# Reshaping a minibinder against a DUF559 domain-containing protein

An arginine on a loop, followed closely by a glutamine and a methionine, marked the binding site on this target, a DUF559 domain-containing protein from Hyphomonadaceae. The surrounding helices offered a nonpolar patch and several more arginines.

Target sequence: MPGSFSRKPEQTRRARELRQSASRTERRLWPLLSRGQMGASFRRQHPVGPYFLDYYCPSLKLAVEVDGDWHDEAADARRDAFLASKHITVLRIPVSHIDDSLAAVADRIRREVELRLRQKD

Starting minibinder, 66 residues: HLSREEAFARWVASLARLGEREWELEVRNEEEGESEGGRERERRDERELDRQRAELRKIYLAILAA

This is the structural model for those sequences.
Amino acid sequence: MPGSFSRKPEQTRRARELRQSASRTERRLWPLLSRGQMGASFRRQHPVGPYFLDYYCPSLKLAVEVDGDWHDEAADARRDAFLASKHITVLRIPVSHIDDSLAAVADRIRREVELRLRQKD
Amino acid sequence: HLSREEAFARWVASLARLGEREWELEVRNEEEGESEGGRERERRDERELDRQRAELRKIYLAILAA
């Protein structure tokens, strides 16, 4: 069967470009949250109802969300209300803050995780 | 003698570098496809990354204990 299994060259380049753009933030942030590095297990793209959480720790009910260029204030309000009804706290982090100081972002996340770990029984 | 804040900042920088390495390996693995050699290399790469993650976890715990 001729190369029908692969993406067309145009689609491959586009997919690579999207991964490169999205993964800059993920490359820098996900290592901090993965594999229990801060003492809490986060999952990427976790489904909750009709939504996906960027990073979510079920045991702490803590989501970390990166604010990107796409922003809809009405949709955000509905999403926030839904997540609040599930008792999920969302830490919203602007992409510019990650670019400016990953250490400051990491410290903010660390403080929230440690607070919740102390409160957990 | 590093302060706790300085040690934490270095820990963050080290994780960021690890994340860049993970990305580089993921891109390479996608370009090589699902050959037997590619799968073997991927498993070796993952073991190496796991060793680095474990070391950084120990450093994090030491920072918290300080």

All structures and binding outcomes here were predicted by computer, and none was measured.

The binder's first helix laid Phe8, Trp11, Val12 and Leu15 across a surface that included the target's Leu32, Met38, Leu102 and Ala106. Its second helix faced the target loop, with Glu46, Asp50 and Arg53 gathered around the target's Arg35. Each mutant was made from, and compared with, the best design up to that point, called the parent sequence.

## 1. Positions 8 and 57

With tyrosine in place of both Phe8 and Arg57, predicted affinity fell sharply. Phe8 had rested against the target's Ala106, Asp107 and Arg110, while Arg57 had hydrogen-bonded to the backbone of target Gln37. The mutant could not be placed reliably. An added hydroxyl at position 8 or a lost hydrogen bond at 57 could have been responsible.

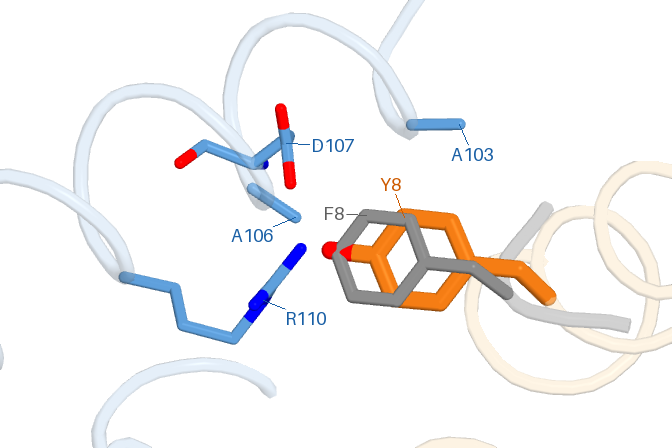
Tyrosine (orange, new) in place of Phe8 (gray, old), with target Ala103, Ala106, Asp107 and Arg110 in blue. In every panel, a dashed line is a polar contact in that particular model; the text goes by what most predictions agree on, which may be fewer bonds.

## 2. Positions 8 and 60

Methionine in place of Phe8, with phenylalanine in place of Tyr60, ranked far worse. Both original rings had touched the target's Arg110, and Tyr60, on the second helix, also met target Met38. No dependable binding mode remained, and this pair could not separate the loss of a ring from the loss of a hydroxyl.

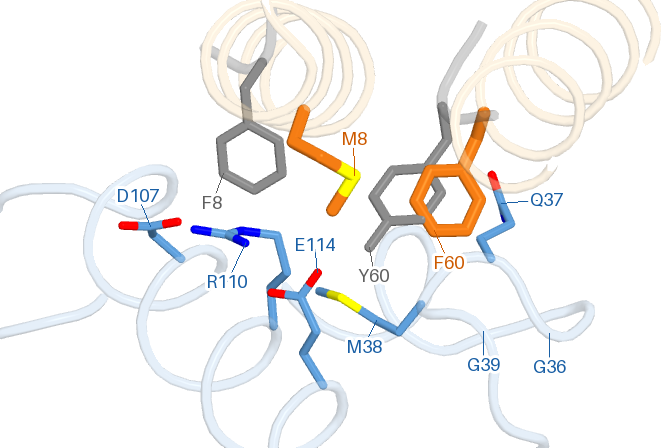
Methionine in place of Phe8 and phenylalanine in place of Tyr60, near target Met38, Asp107 and Arg110.

## 3. Position 12

Methionine in place of Val12 lowered predicted affinity greatly. The compact valine had nestled among the target's Leu32, Leu102, Ala103 and Ala106. A longer side chain may not have fitted with the binder seated as it was, though the mutant's structure was too uncertain to show this.

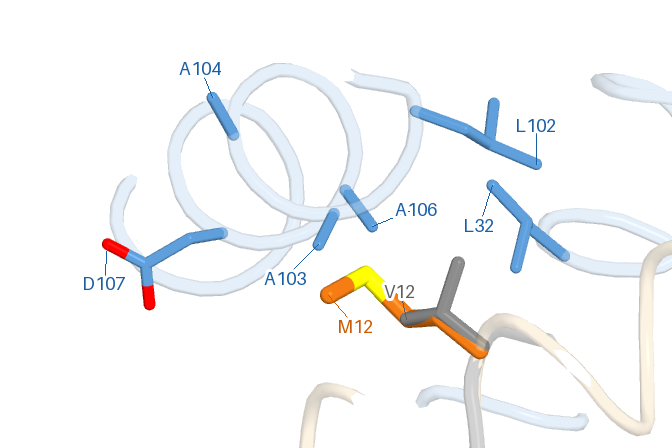
Methionine in place of Val12, laid onto the parent's pose beside target Leu32, Leu102, Ala103 and Ala106.

## 4. Position 60

On its own, phenylalanine in place of Tyr60 ranked far lower. The tyrosine had lain against target Met38 and Arg110, and removing just its hydroxyl left no convincing complex. That suggested a polar role for the hydroxyl, and this change could have sufficed to sink mutant 2.

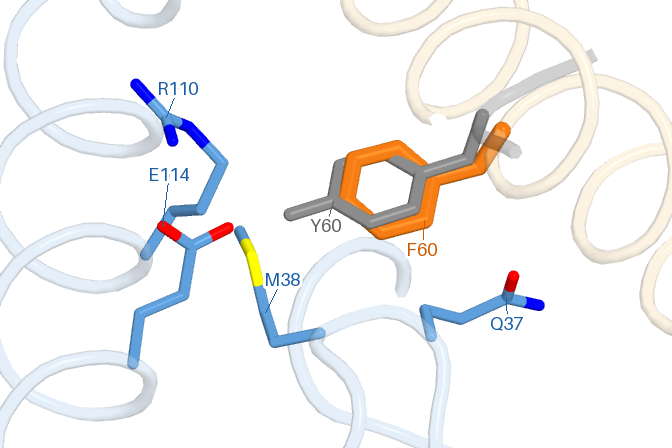
Phenylalanine in place of Tyr60, with target Gln37, Met38, Arg110 and Glu114.

## 5. Positions 12 and 53

Methionine in place of Val12 returned alongside tyrosine in place of Arg53, and predicted affinity rose. Arg53 had made a backbone hydrogen bond with target Gln37, but had also held a positive charge close to target Arg35. The neutral tyrosine lay against the target's Pro31, Ser34 and Arg35, plausibly relieving that repulsion.

The binder shifted as well. Its Met12 touched only target Leu102 and Ala103, and its Phe8 left target Ala106, Asp107 and Arg110 for Ala103. Its Glu22 gained a hydrogen bond to target Ser34 and a salt bridge to Arg35. Because methionine alone had fared badly, tyrosine made the difference, although whether methionine helped in its company stayed unknown. Both changes entered the parent sequence.

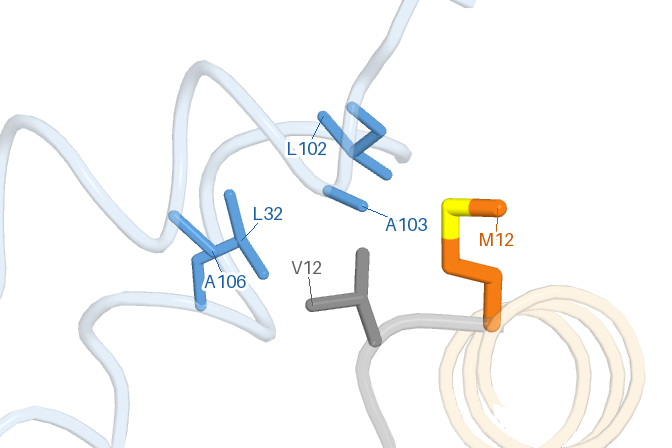
Methionine in place of Val12, among target Leu32, Leu102, Ala103 and Ala106.

## 6. Positions 17 and 35

The mutant with isoleucine in place of Arg17 and glycine in place of Ser35 ranked much worse. Neither original residue, in the binder's first helix and connecting loop respectively, had kept a lasting hold on the target. The contacts did not explain why a well-defined complex was lost.

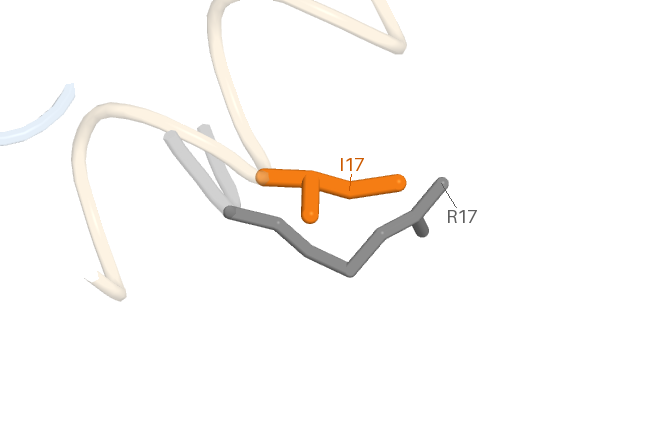
Isoleucine in place of Arg17, with no target residue near enough to draw.

## 7. Positions 56 and 60

Phenylalanine in place of Leu56 and proline in place of Tyr60 sent predicted affinity steeply down. Leu56 had only grazed target Gln37, whereas Tyr60 in this parent sequence lay against target Met38 and hydrogen-bonded to Arg110. Proline removed that ring and hydroxyl and tends to break helices, making it the likelier reason the binder found no clear seat.

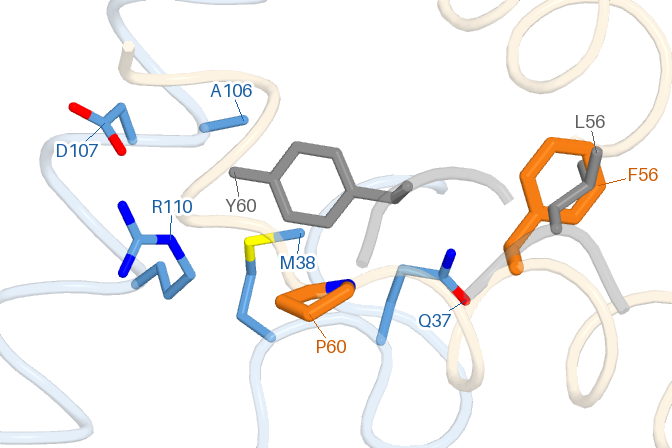
Phenylalanine in place of Leu56 and proline in place of Tyr60, overlaid on the parent's pose near target Gln37, Met38 and Arg110.

## 8. Positions 12 and 22

Glutamate in place of Met12, together with tryptophan in place of Glu22, ranked far lower. Met12 had covered the target's nonpolar Leu102 and Ala103, an awkward setting for a charge. Glu22 had hydrogen-bonded to target Trp30 and Ser34 and paired with Arg35, a role tryptophan could hardly fill. Either change might explain the lack of a credible complex.

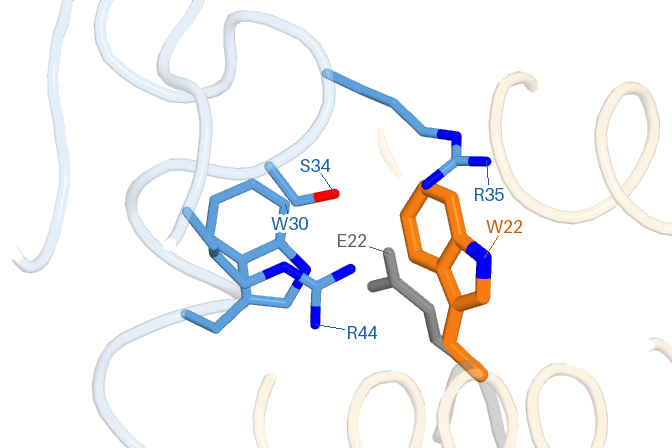
Tryptophan in place of Glu22, set on the parent's pose by target Trp30, Ser34, Arg35 and Arg44.

## 9. Positions 15 and 57

When isoleucine stood in place of both Leu15 and Arg57, predicted affinity fell a long way. Leu15 had contacted target Pro31 and Leu32, where isoleucine's earlier branching may have fitted poorly. At position 57, its side chain could not donate a hydrogen bond to target Gln37. The mutant's own contacts remained unresolved.

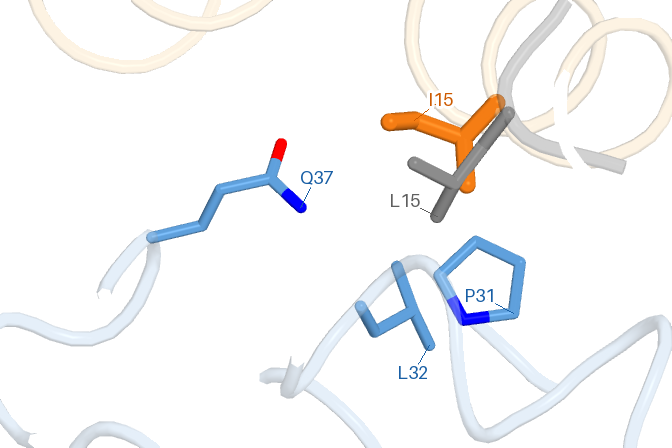
Isoleucine in place of Leu15, beside target Pro31, Leu32 and Gln37.

## 10. Positions 53 and 57

Leucine in place of Tyr53 and histidine in place of Arg57 produced a much worse ranking. The original pair had gripped the target from Pro31 to Gln37. The shorter replacements may have failed to reach that stretch, but no trustworthy arrangement emerged to confirm it.

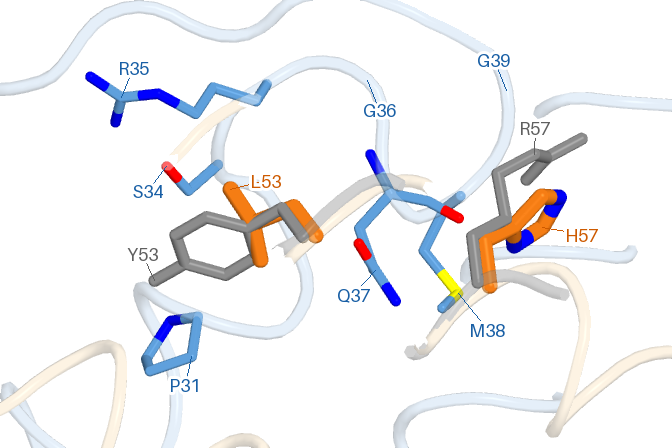
Leucine in place of Tyr53 and histidine in place of Arg57, laid onto the parent's pose along target Pro31, Ser34, Arg35 and Gln37.

## 11. Position 22

With glutamine in place of Glu22, predicted affinity fell. The glutamate had bonded to the target's Trp30, Ser34 and Arg35, which glutamine merely brushed. Binder Met12 gained contact with target Leu32, and binder Arg57 a hydrogen bond to the backbone of target Gly36, without making up the loss. As glutamine and glutamate are similar in size, the negative charge probably mattered.

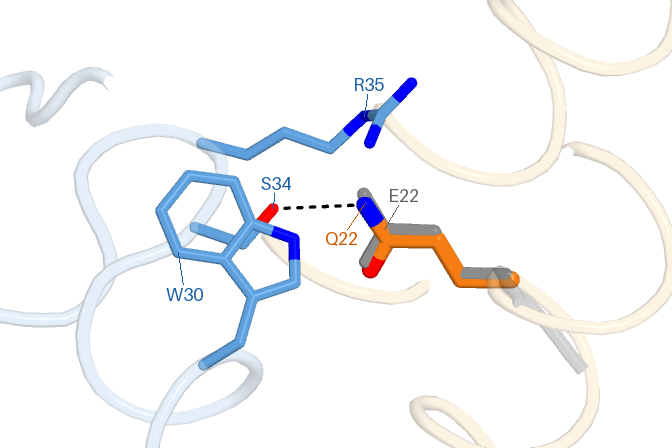
Glutamine in place of Glu22 near target Trp30, Ser34 and Arg35, with the parent laid onto the new pose.

## 12. Positions 20 and 60

Aspartate in place of Glu20, paired with phenylalanine in place of Tyr60, ranked far worse, and the binder's placement became uncertain. The shorter acid may have strained the first helix's salt bridge to target Arg27. Phenylalanine could not hydrogen-bond to target Arg110 and had already fared badly in mutant 4, so aspartate was not necessarily at fault.

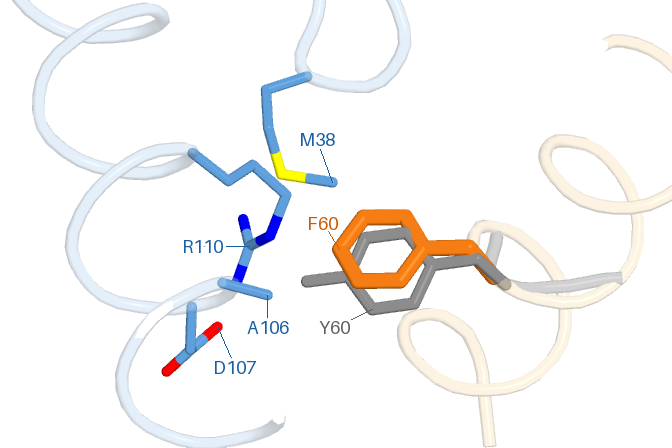
Phenylalanine in place of Tyr60, superimposed on the parent's pose with target Met38, Ala106, Asp107 and Arg110.

## 13. Positions 46 and 53

Lysine in place of Glu46 and arginine in place of Tyr53 brought a large fall in predicted affinity. Glu46 had formed a salt bridge with target Arg35, and Tyr53 had leaned on the same residue. The new positive charges presumably repelled it, which would account for the absence of a settled complex.

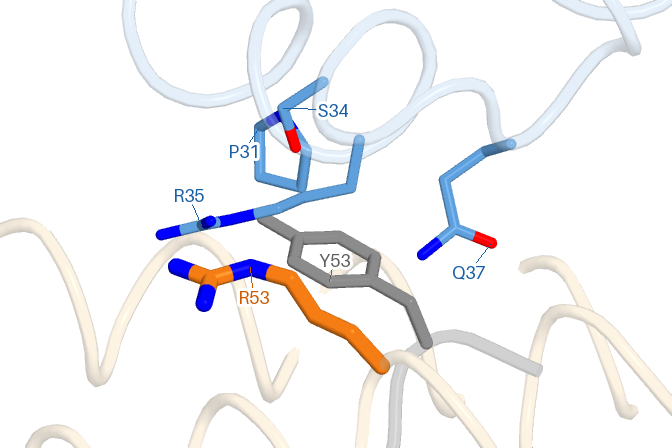
Arginine in place of Tyr53, with target Pro31, Ser34, Arg35 and Gln37.

## 14. Positions 20 and 46

Carrying histidine in place of Glu20 and glutamine in place of Glu46, this mutant ranked much lower. The glutamates had paired with target Arg27 and Arg35, respectively. No reliable binding mode survived, consistent with a need for acidic partners on this basic surface, though neither change was tested alone.

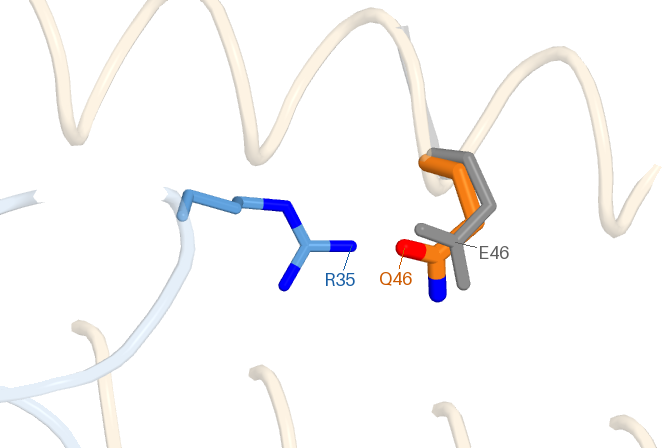
Glutamine in place of Glu46, laid onto the parent's pose next to target Arg35.

## 15. Position 29

Histidine in place of Asn29 ranked higher and was kept in the parent sequence. Neither side chain at this first-helix position touched the target consistently, so the contacts left the gain unexplained.

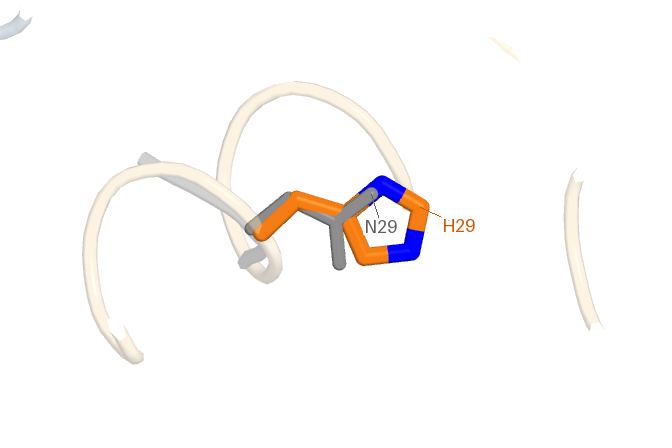
Histidine in place of Asn29, with the parent laid onto the new pose and no target residue in drawing range.

## 16. Positions 34 and 57

With proline in place of both Glu34 and Arg57, predicted affinity dropped steeply. In the binder's loop, Glu34 had rested on target Lys8, whereas Pro34 only skimmed target Arg13. Pro57 lost the hold on target Gln37 and may have distorted the second helix. The binder moved, costing its Glu22 the packing against target Trp30 and the hydrogen bond to Ser34, and parting its Leu49 from target Arg35.

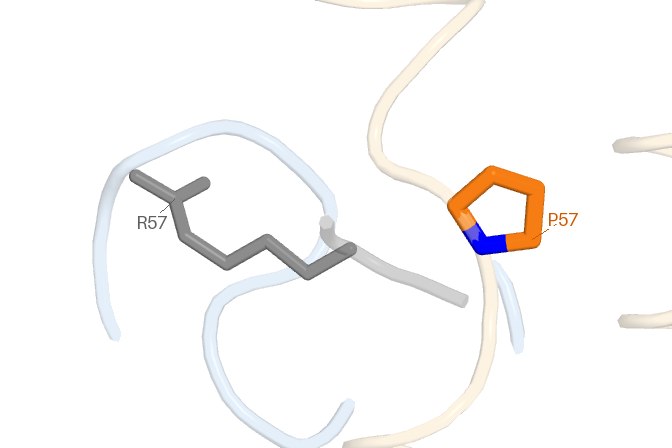
Proline in place of Arg57, with the parent overlaid on the new pose and no target residue close enough to show.

## 17. Positions 23 and 38

Phenylalanine in place of Trp23 and alanine in place of Gly38 raised predicted affinity, and both were kept. On the first helix, Trp23 had touched target Ala22, Arg27 and Trp30, and the smaller ring retained Arg27 and Trp30. Binder position 38 made no persistent contact before or after, but alanine favors helices more than glycine does and may have steadied the second helix. Neither change could be credited alone.

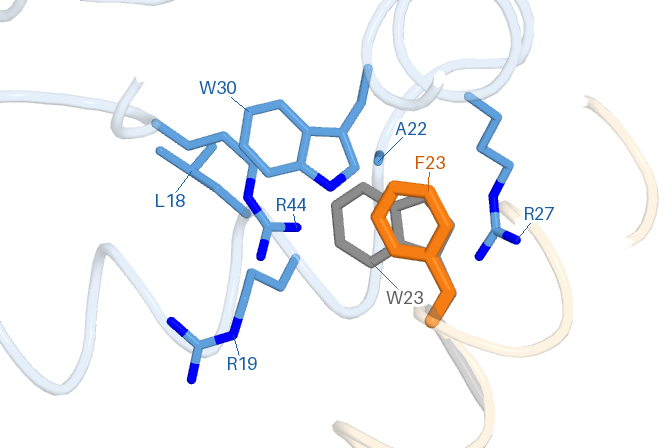
Phenylalanine in place of Trp23, near target Arg19, Ala22, Arg27 and Trp30.

## The resulting design

Mutant 17 was the best overall and ranked far better than the start, with a confidently modelled interface. It carried the new residues Met12, Phe23, His29, Ala38 and Tyr53.

Final sequence: HLSREEAFARWMASLARLGEREFELEVRHEEEGESEGARERERRDERELDRQYAELRKIYLAILAA

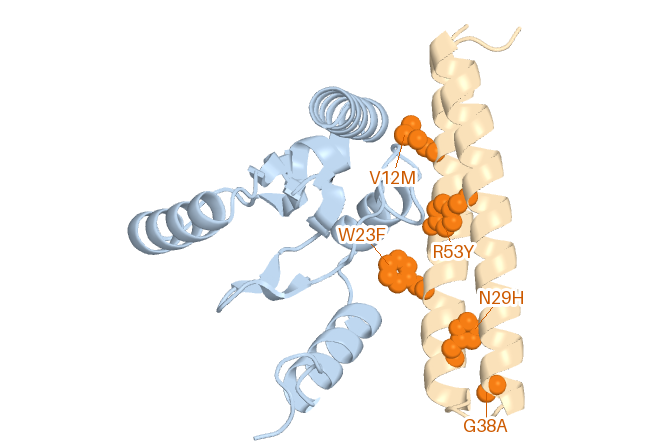
The whole final complex, with the target pale blue, the binder pale orange and the side chains that differ from the start as orange spheres.

## What this target wanted from a binder

On the binder's first helix, the predictions favored nonpolar side chains at 8, 11, 12 and 15, covering the target's Pro31, Leu32, Met38, Leu102 and Ala103, and an aromatic ring at 23 against target Arg27 and Trp30. Acids answered the target's arginines: binder Glu20 met Arg27, Glu26 met Arg19 and Arg44, Glu30 met Arg19, and Glu22 and Asp50 met Arg35. Among these, the evidence was most direct for Glu22.

On the second helix, the predictions favored tyrosine at 53 beside target Arg35, and tyrosine with its hydroxyl at 60 for target Met38 and Arg110. Arginine at 57, reaching the backbone of target Gln37, also appeared useful, though it was never changed alone.

The results argued against positive charge near target Arg35, charge at binder position 12, neutralizing the interface acids and proline in the second helix, although most of these warnings came from paired changes. Size at position 12 depended on context, since methionine was tolerated only alongside Tyr53.